# A Nanobody Meets a Cytochrome c Domain

Look first at a methionine, its long, oily side chain set in a loop right beside a charged aspartate. It belongs to our target, a cytochrome c domain-containing protein from Pseudoxanthomonas winnipegensis.

Here is the target: MVSDRAGVRASAMAPPPSGGGVGAQTPSSSSRSARHRMPGVLAFLLLASPAVGASGQAADTVPFTAQQSAQGARVYAQHCAACHGQQLEGFSGPVLAGPAFYGRDMGVPLHATFQYMARDMPVGRPGSLRREDYAALMALILEKNGYPAGDVTLDYDTALHADAPLYFHRP

And here is our starting nanobody: QVQLVESGGGLVQPGRSLRLSCAASGYAFSMYPFAWYRQAPGKQRELVASIFPGDTTKYADSVKGRFTISRDNGKNTVYLQMNSLKPEDTAVYYCNVGFRDYWGQGTQVTVSS

The predicted pose of the binder on its target:
């Protein structure tokens, strides 16, 4: 299932019960793999379909970590929330996340927003934060717009050049 | 919160030019990405040109080299200079500030001989 969904909380969603999941019996010592073992059932997503593993959407892939987003939230509360709202919903400054944020069709590249933020924000003290804090703020914005967190840190220079579109991923 | 007013449309002959304007109100004009979209009769609205924070631009392939998007932060206005107009450019042109809920009312452009 291909979803543009905001999944910074990459939920390991249990699939619907298929006919295979009937018995609630557990084997003796093998603990549990619920419905995660149907690789053969998904064969058609591997073989002919462009659901082949080589077709990543590079445009939607942006590295950042959940810890980085949490640091972004702390920086945001101190320096950004008065203008952009406690929940990134906008106030005197623009909305930064949610259904009123950018749609995918606009094609706003991440680097355009990041370069502007790093150069001109916060208002009154432009460019005054540490480089890692600007990257952490971008990670927060990504997470709040539904980008999945992972194990690779978003560094400042990667964000300065990232072509991925920045938009709200609808659930 | 943001209001957008388009102007500058009209009826022109092929090969001629028009300049569309989109006057925007609201705070932080320079922080917003802006775009022009168009909708021809019977078709879906399509992106024509975008201008992003920092003034990077993008264009649909069908208008590259003919159309130029720009903005004047002092006047809170976004422009679309449309040169070498073709009948295929006939549409209502809409200004959008990068948020899906903030659209202008549209301005008609008609290109016919």
């Amino acid at each position: 299932m291909v979803s543009d969904r905001a999944g910074v909380r990459a939920s390991a969603m249990a699939p619907p019960p298929s006919g295979g999941g009937v018995g609630a019996q557990t084997p003796s010592s093998s603990s549990r793999s619920a419905r995660h073992r149907m690789p053969g059932v998904l064969a058609f997503l591997l073989l002919a379909s462009p659901a082949v593993g080589a077709s990543g959407q590079a445009a939607d892939t942006v590295p950042f970590t959940a810890q980085q987003s949490a640091q972004g939230a702390r920086v945001y509360a101190q320096h950004c929330a008065a203008c952009h709202g406690q929940q990134l919903e906008g106030f005197s400054g623009p909305v930064l996340a949610g259904p009123a944020f950018y749609g995918r069709d606009m094609g706003v590249p991440l680097h355009a927003t990041f370069q502007y933020m790093a150069r001109d924000m916060p208002v009154g003290r432009p460019g005054s934060l540490r480089r890692e804090d600007y990257a952490a703020l971008m990670a927060l914005i990504l997470e709040k717009n539904g980008y999945p967190a992972g194990d690779v840190t978003l560094d400042y220079d990667t964000a300065l050049h990232a072509d991925a579109p920045l938009y709200f991923h609808r659930p | 919160q943001v209001q957008l007013v388009e102007s500058g449309g009209g009826l022109v002959q092929p090969g001629r030019s028009l300049r569309l304007s989109c006057a925007a109100s609201g705070y932080a004009f320079s922080m917003y990405p802006f775009a022009w979209y168009r909708q021809a009769p019977g078709k879906q609205r399509e992106l024509v040109a975008s201008i992003f924070p920092g003034d990077t631009t993008k264009y649909a392939d069908s208008v590259k080299g003919r159309f130029t998007i720009s903005r004047d932060n002092g006047k809170n206005t976004v422009y679309l200079q449309m040169n070498s107009l073709k009948p295929e450019d006939t549409a209502v042109y809409y200004c959008n500030v990068g948020f899906r809920d903030y659209w202008g009312q549209g301005t008609q452009v008609t290109v016919s001989s």

The structures and binding effects, however believable, are all computed rather than measured.

That methionine is target Met106, and binder Ala35 and Phe52 rest against it. Binder Met31, Tyr32 and Phe99 gather around target Pro94, while Ser30 hydrogen-bonds to target Tyr116. Throughout, mutations are in the binder, and the residues it touches are the target's.

## Around target Tyr102 and Val108

We begin with Pro33 to Ala in CDR1 and Phe99 to Asp in CDR3. In this variant, predicted recognition of the target improves. Ala33 makes a backbone hydrogen bond to target Tyr102, plausibly because alanine has the amide hydrogen that proline lacks. Asp99 trades phenylalanine's broad hydrophobic contact for Ala100. We cannot separate their effects, and both carry forward.

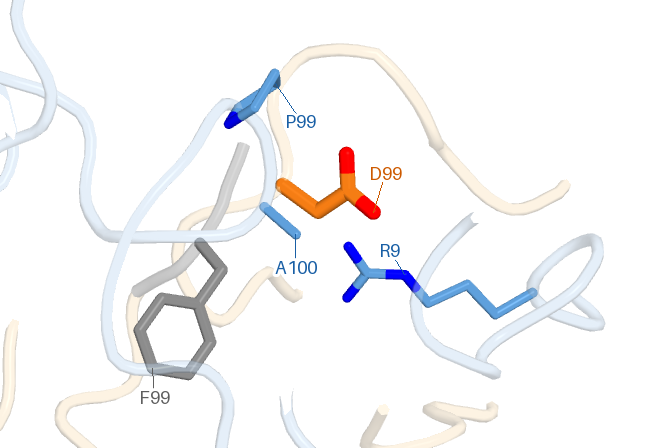
Phe99 to Asp near target Pro99 and Ala100, with the old binder overlaid on the new pose (old side chain gray, new orange, target blue). Each close-up shows one of several predicted models, with close polar atoms joined by dashes; the discussion ignores those that don't recur across predictions.

Next, Phe52 to Glu in CDR2, with the binder's own Tyr102 to Met in CDR3, leaves a far weaker predicted binder. No reliable complex emerges. Binder Tyr102 has no lasting contact to lose, but Phe52 covers target Gly107, Val108 and Pro109, a nonpolar stretch that probably suits a carboxylate poorly.

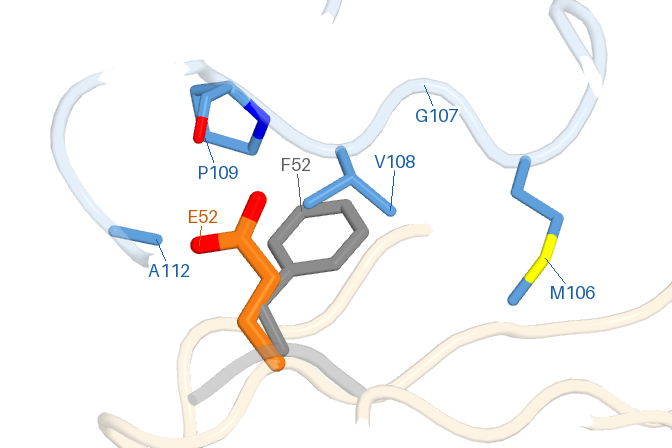
Phe52 to Glu, overlaid on the earlier pose, near target Val108 and Pro109.

Ala33 to Pro, with Gly98 to Arg in CDR3, yields a binder expected to grip much less firmly than the best design so far. It docks differently, and the hydrogen bond to target Tyr102 disappears, consistent with our backbone argument. Arg98 only grazes Met106 and may be too bulky for glycine's place.

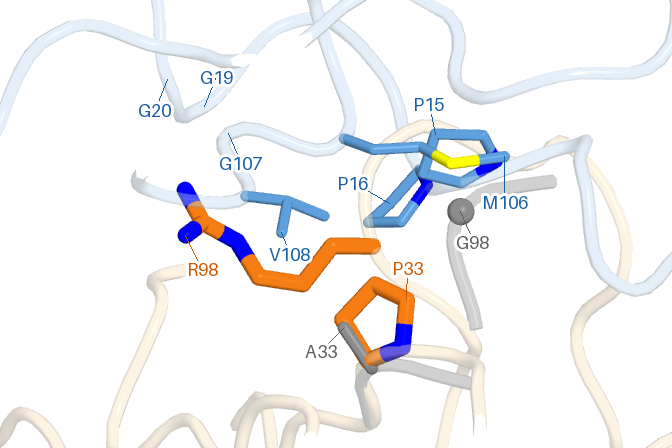
Gly98 to Arg and Ala33 to Pro near target Met106 and Val108, with the old binder overlaid on the new pose.

## The target's Pro94 and Met106 loops

Applied to the best design so far, Tyr32 to His in CDR1 and Ser50 to Gln in CDR2 strongly disfavor modelled binding. His32 still meets target Pro94, and Gln50 still hydrogen-bonds to the Met106 backbone. But binder Tyr37 loses its packing against Asp105, and Phe52 against Gly107. Perhaps the longer glutamine nudges that loop away.

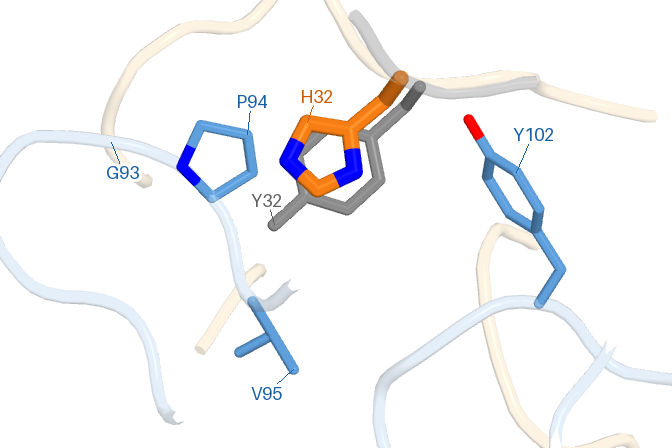
Tyr32 to His beside target Pro94 and Tyr102.

Once Tyr32 to Ser and Asp99 to Ile are introduced, predicted binding is neither tighter nor weaker. Ser32 merely brushes target Pro94, and Ile99 keeps the Ala100 contact. Neither ring nor charge seems essential, though the mutations could offset each other. We keep neither.

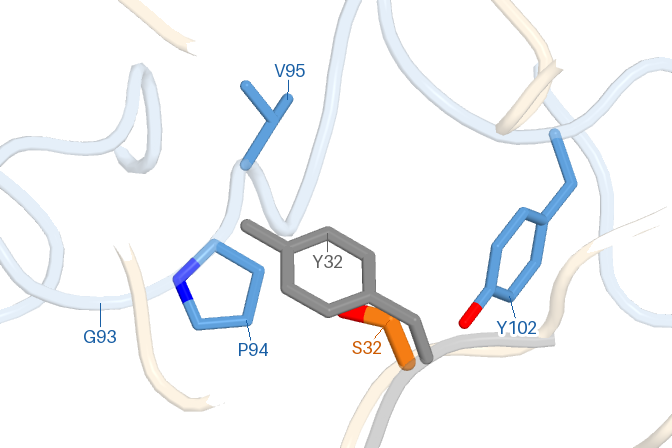
Tyr32 to Ser beside target Pro94 and Tyr102.

With Ser30 to Asn in CDR1 and Ser50 to Asn included, the binder is expected to underperform the best design so far. Their hydrogen bonds survive, yet binder Ala35 slips off Met106 and Tyr37 stops packing against Asp105. Longer polar side chains may preserve a bond while loosening the fit around it.

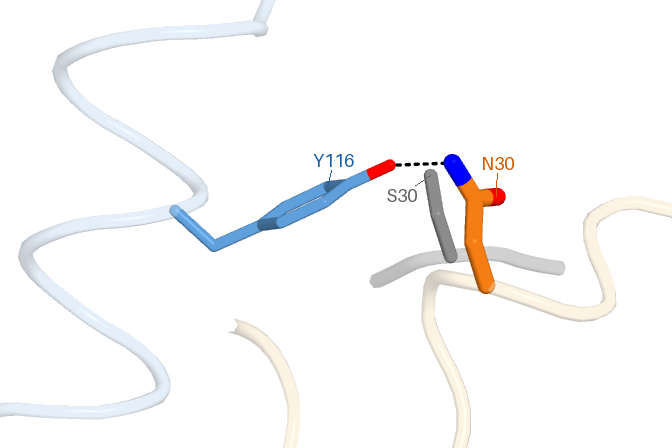
Ser30 to Asn beside target Tyr116.

Now take Ala28 to Leu in CDR1, with Phe52 to Ala. In this variant, computed recognition is greatly improved over the best design so far. Leu28 reaches beyond target Pro94 to Met121 and Val123, natural partners for a hydrophobic side chain. Ala52 gives up most of the ring's contact, but the binder resettles, with Ser30 against Tyr116, Ser50 against Met106 and Thr56 against Pro109. Added reach and reduced bulk may both help, and both mutations carry forward.

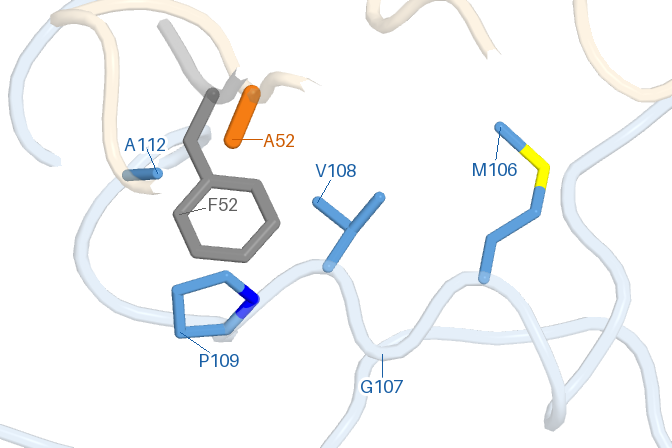
Phe52 to Ala near target Val108, Pro109 and Ala112.

Phe34 to Met in CDR1, with Lys58 to Ala in CDR2, leaves a much weaker binder in the model. Position 34 hardly engages the target either way. Alanine, however, cannot reproduce lysine's hydrogen bond to the target Asp105 backbone, and Leu28 loses Met121 and Val123. The lysine may help hold the binder's orientation.

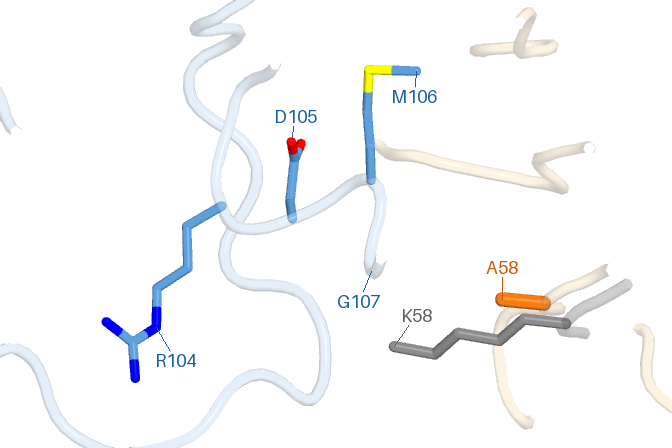
Lys58 to Ala near target Asp105 and Met106.

## Around target Ala100 and Tyr116

Tyr32 to Trp, with Asp101 to Trp in CDR3, yields a far looser predicted grip than the best design so far. Trp32 stays on target Pro94, and Trp101 finds new contact with Pro99 and Ala100. Meanwhile, packing is lost between binder Leu28 and Met121, Ser30 and Tyr116, and Pro53 and Ala112. Accommodating the big rings apparently costs more than it earns.

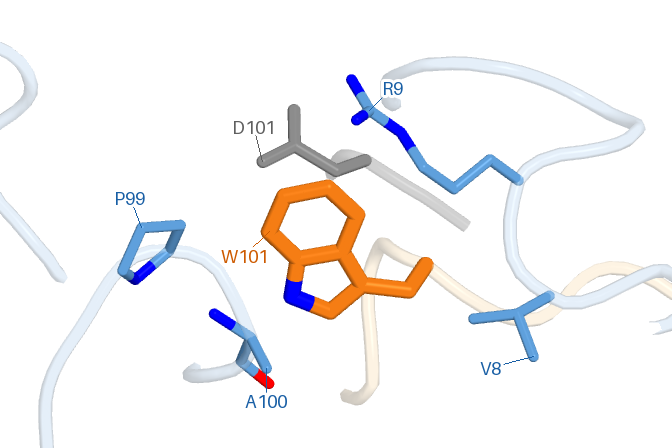
Asp101 to Trp near target Pro99 and Ala100.

Applied together in CDR2, Ala52 to Ile and Pro53 to Tyr sharply disfavor predicted binding. Locally, things look attractive: Ile52 lies against target Val108 and Pro109, and Tyr53 hydrogen-bonds to target Tyr102. But Leu28 leaves its hydrophobic patch altogether, suggesting that bulk here displaces CDR1.

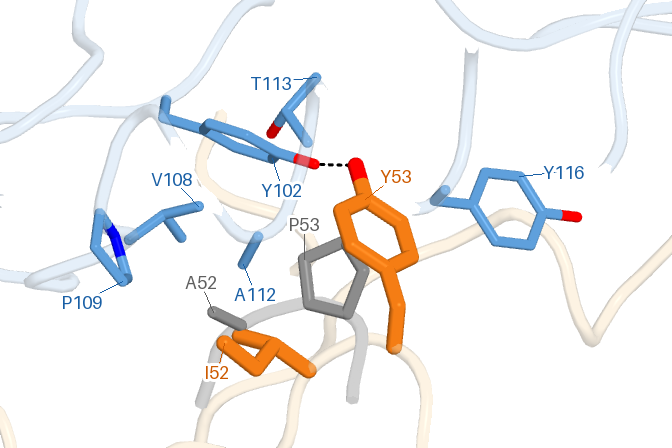
Pro53 to Tyr and Ala52 to Ile near target Tyr102, Val108 and Tyr116.

Once Ser30 to Ala and Tyr32 to Phe go in, modelled binding becomes much weaker. Each mutation removes a hydroxyl. Phe32 retains target Pro94, whereas Ala30 forfeits the hydrogen bond to Tyr116, and binder Pro53 parts from Ala112. The serine looks like the costlier loss, although this round doesn't isolate it.

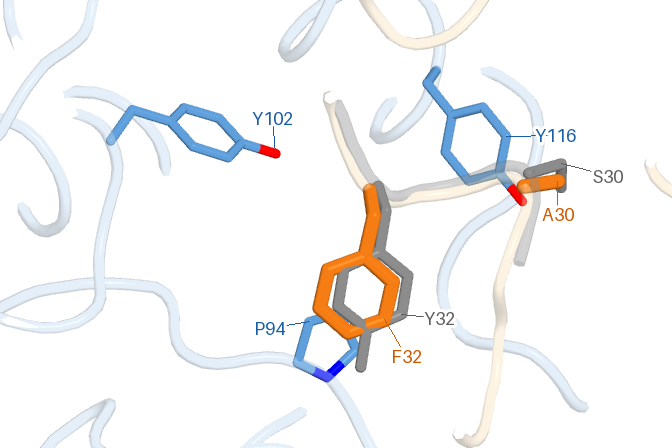
Tyr32 to Phe and Ser30 to Ala near target Pro94 and Tyr116.

## Around target Met121 and Ala112

With Tyr27 to Thr and Leu28 to Trp in CDR1, the binder is predicted to trail the best design so far. Trp28 keeps leucine's partners, adds target Gly93 and hydrogen-bonds to the Ser92 backbone. However, the shorter Thr27 scarcely reaches Ser92, and binder Ser30 no longer nestles against Tyr116. Those losses may outweigh the gains.

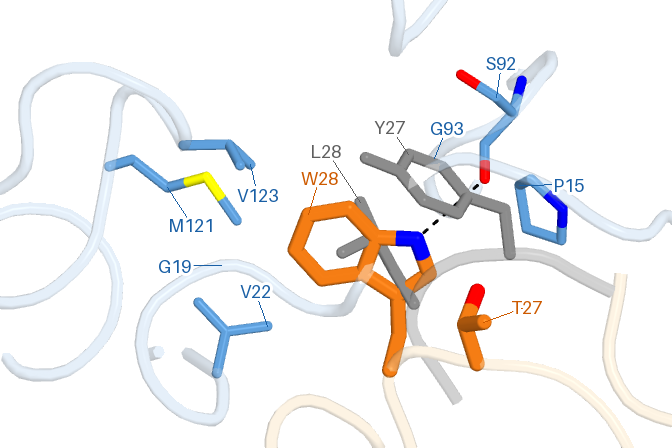
Leu28 to Trp and Tyr27 to Thr near target Ser92, Met121 and Val123.

In the variant pairing Met31 to Lys in CDR1 with Ala52 to Asp, predicted recognition is far poorer. We have no trustworthy pose to inspect. Still, Met31 normally sits against target His84, Pro94 and Tyr116, and Ala52 near Val108, so both charges probably face unwelcoming, largely nonpolar surroundings.

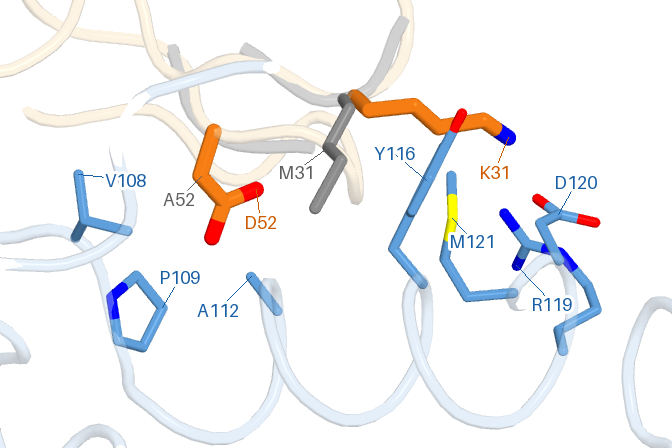
Met31 to Lys and Ala52 to Asp, overlaid on the earlier pose, near target Val108, Tyr116 and Met121.

Pro53 to Leu with Asp99 to His leaves a far weaker computed binder. His99 maintains contact with target Ala100, but Leu53 loses Ala112, and Leu28 comes off its patch. Proline's compact, rigid ring may help seat the binder.

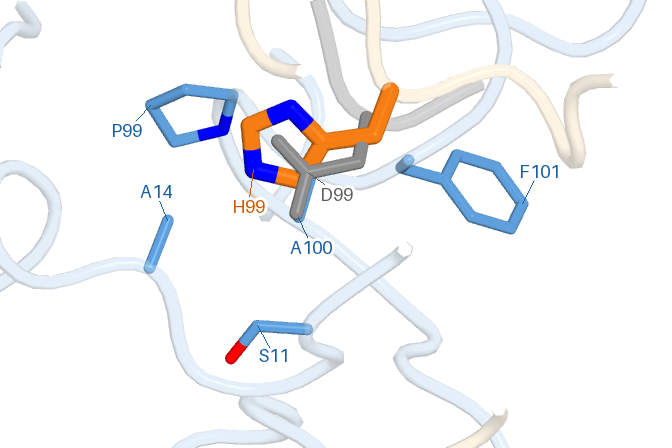
Asp99 to His near target Pro99, Ala100 and Phe101.

## Across target Tyr116, Asp105 and Pro94

Ser30 to Ile with Lys58 to Gln yields a binder modelled to hold much less firmly than the best design so far. The hydrogen bonds to target Tyr116 and the Asp105 backbone vanish, Gln58 settles against Gly107, and Leu28 again loses its partners. Those polar links plausibly keep the hydrophobic contacts aligned.

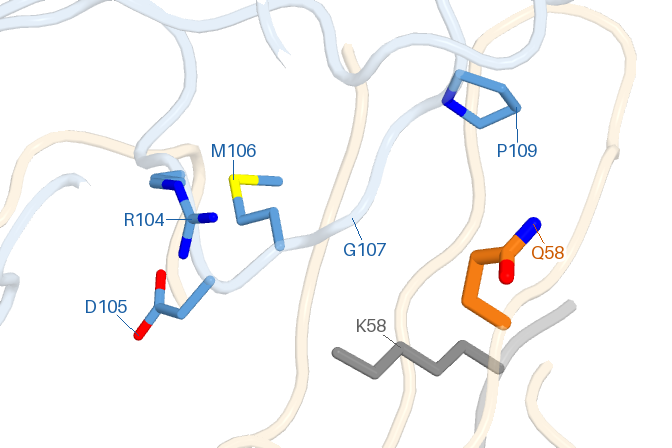
Lys58 to Gln near target Asp105 and Gly107.

Applied to the best design so far, Ser30 to Thr and Phe34 to Arg heavily disfavor predicted binding. Without a dependable complex, contacts cannot tell us why. Position 34 usually points into a nanobody's core, so arginine there may disturb the fold.

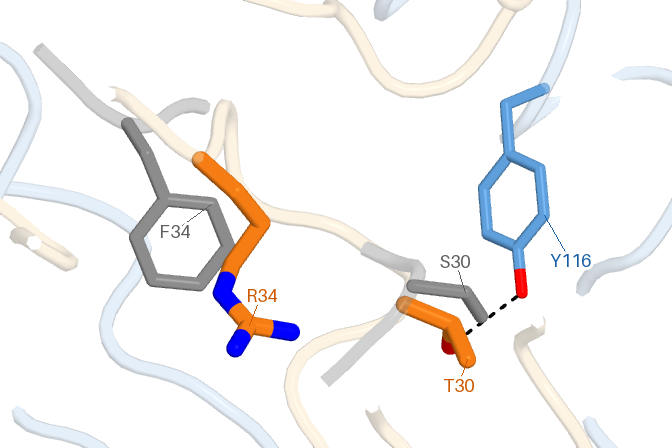
Ser30 to Thr and Phe34 to Arg, with target Tyr116.

Once Leu28 to Tyr and Tyr32 to Met are introduced, expected binding weakens. Met32 stays against target Pro94, while Tyr28 gains Gly93 but misses Met121. Binder Tyr27 and Ser30 lose their packing against Ser92 and Tyr116, respectively. As with tryptophan, an aromatic ring at 28 may fit less comfortably than leucine.

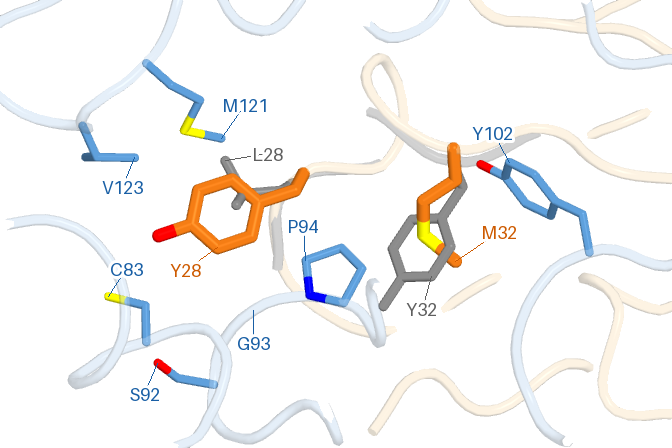
Leu28 to Tyr and Tyr32 to Met near target Gly93, Pro94, Met121 and Val123.

## The whole interface

The best design overall comes from round seven and is predicted to bind far better than the start. It carries Ala28 to Leu, Pro33 to Ala, Phe52 to Ala and Phe99 to Asp.

Here is its sequence: QVQLVESGGGLVQPGRSLRLSCAASGYLFSMYAFAWYRQAPGKQRELVASIAPGDTTKYADSVKGRFTISRDNGKNTVYLQMNSLKPEDTAVYYCNVGDRDYWGQGTQVTVSS

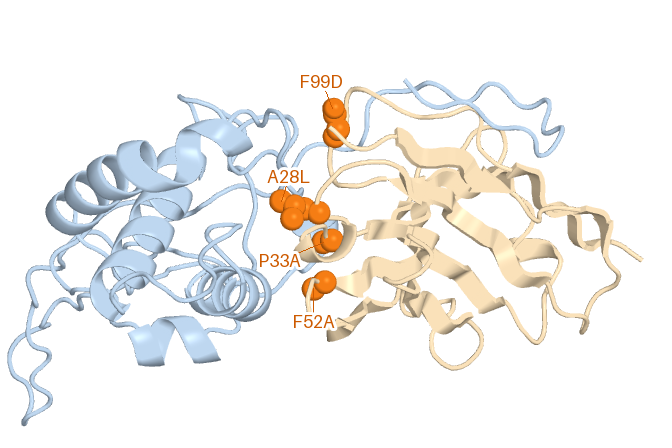
The final complex, with the target pale blue, the binder pale orange and the changed side chains as orange spheres.

So what does this target want? Our mutations come in pairs, so individual preferences remain inferences. In CDR1, the predictions favor an aliphatic Leu28 against target Pro94, Met121 and Val123, a small hydroxyl at Ser30 for Tyr116, a nonpolar Met31, and an Ala33 backbone free to bond with target Tyr102.

In CDR2, they favor compact Ala52 and Pro53, with Ser50 and Lys58 bonding to the backbone of target Met106 and Asp105, respectively. Binder Ala35 and Leu47 cradle that methionine, while Tyr37 hydrogen-bonds to the aspartate and Arg100 forms a salt bridge with it.

They argue against charge at binder positions 31, 34 and 52, proline at 33, longer side chains at 30 and 50, and any bulk that buys a local contact by pulling Leu28 off its patch.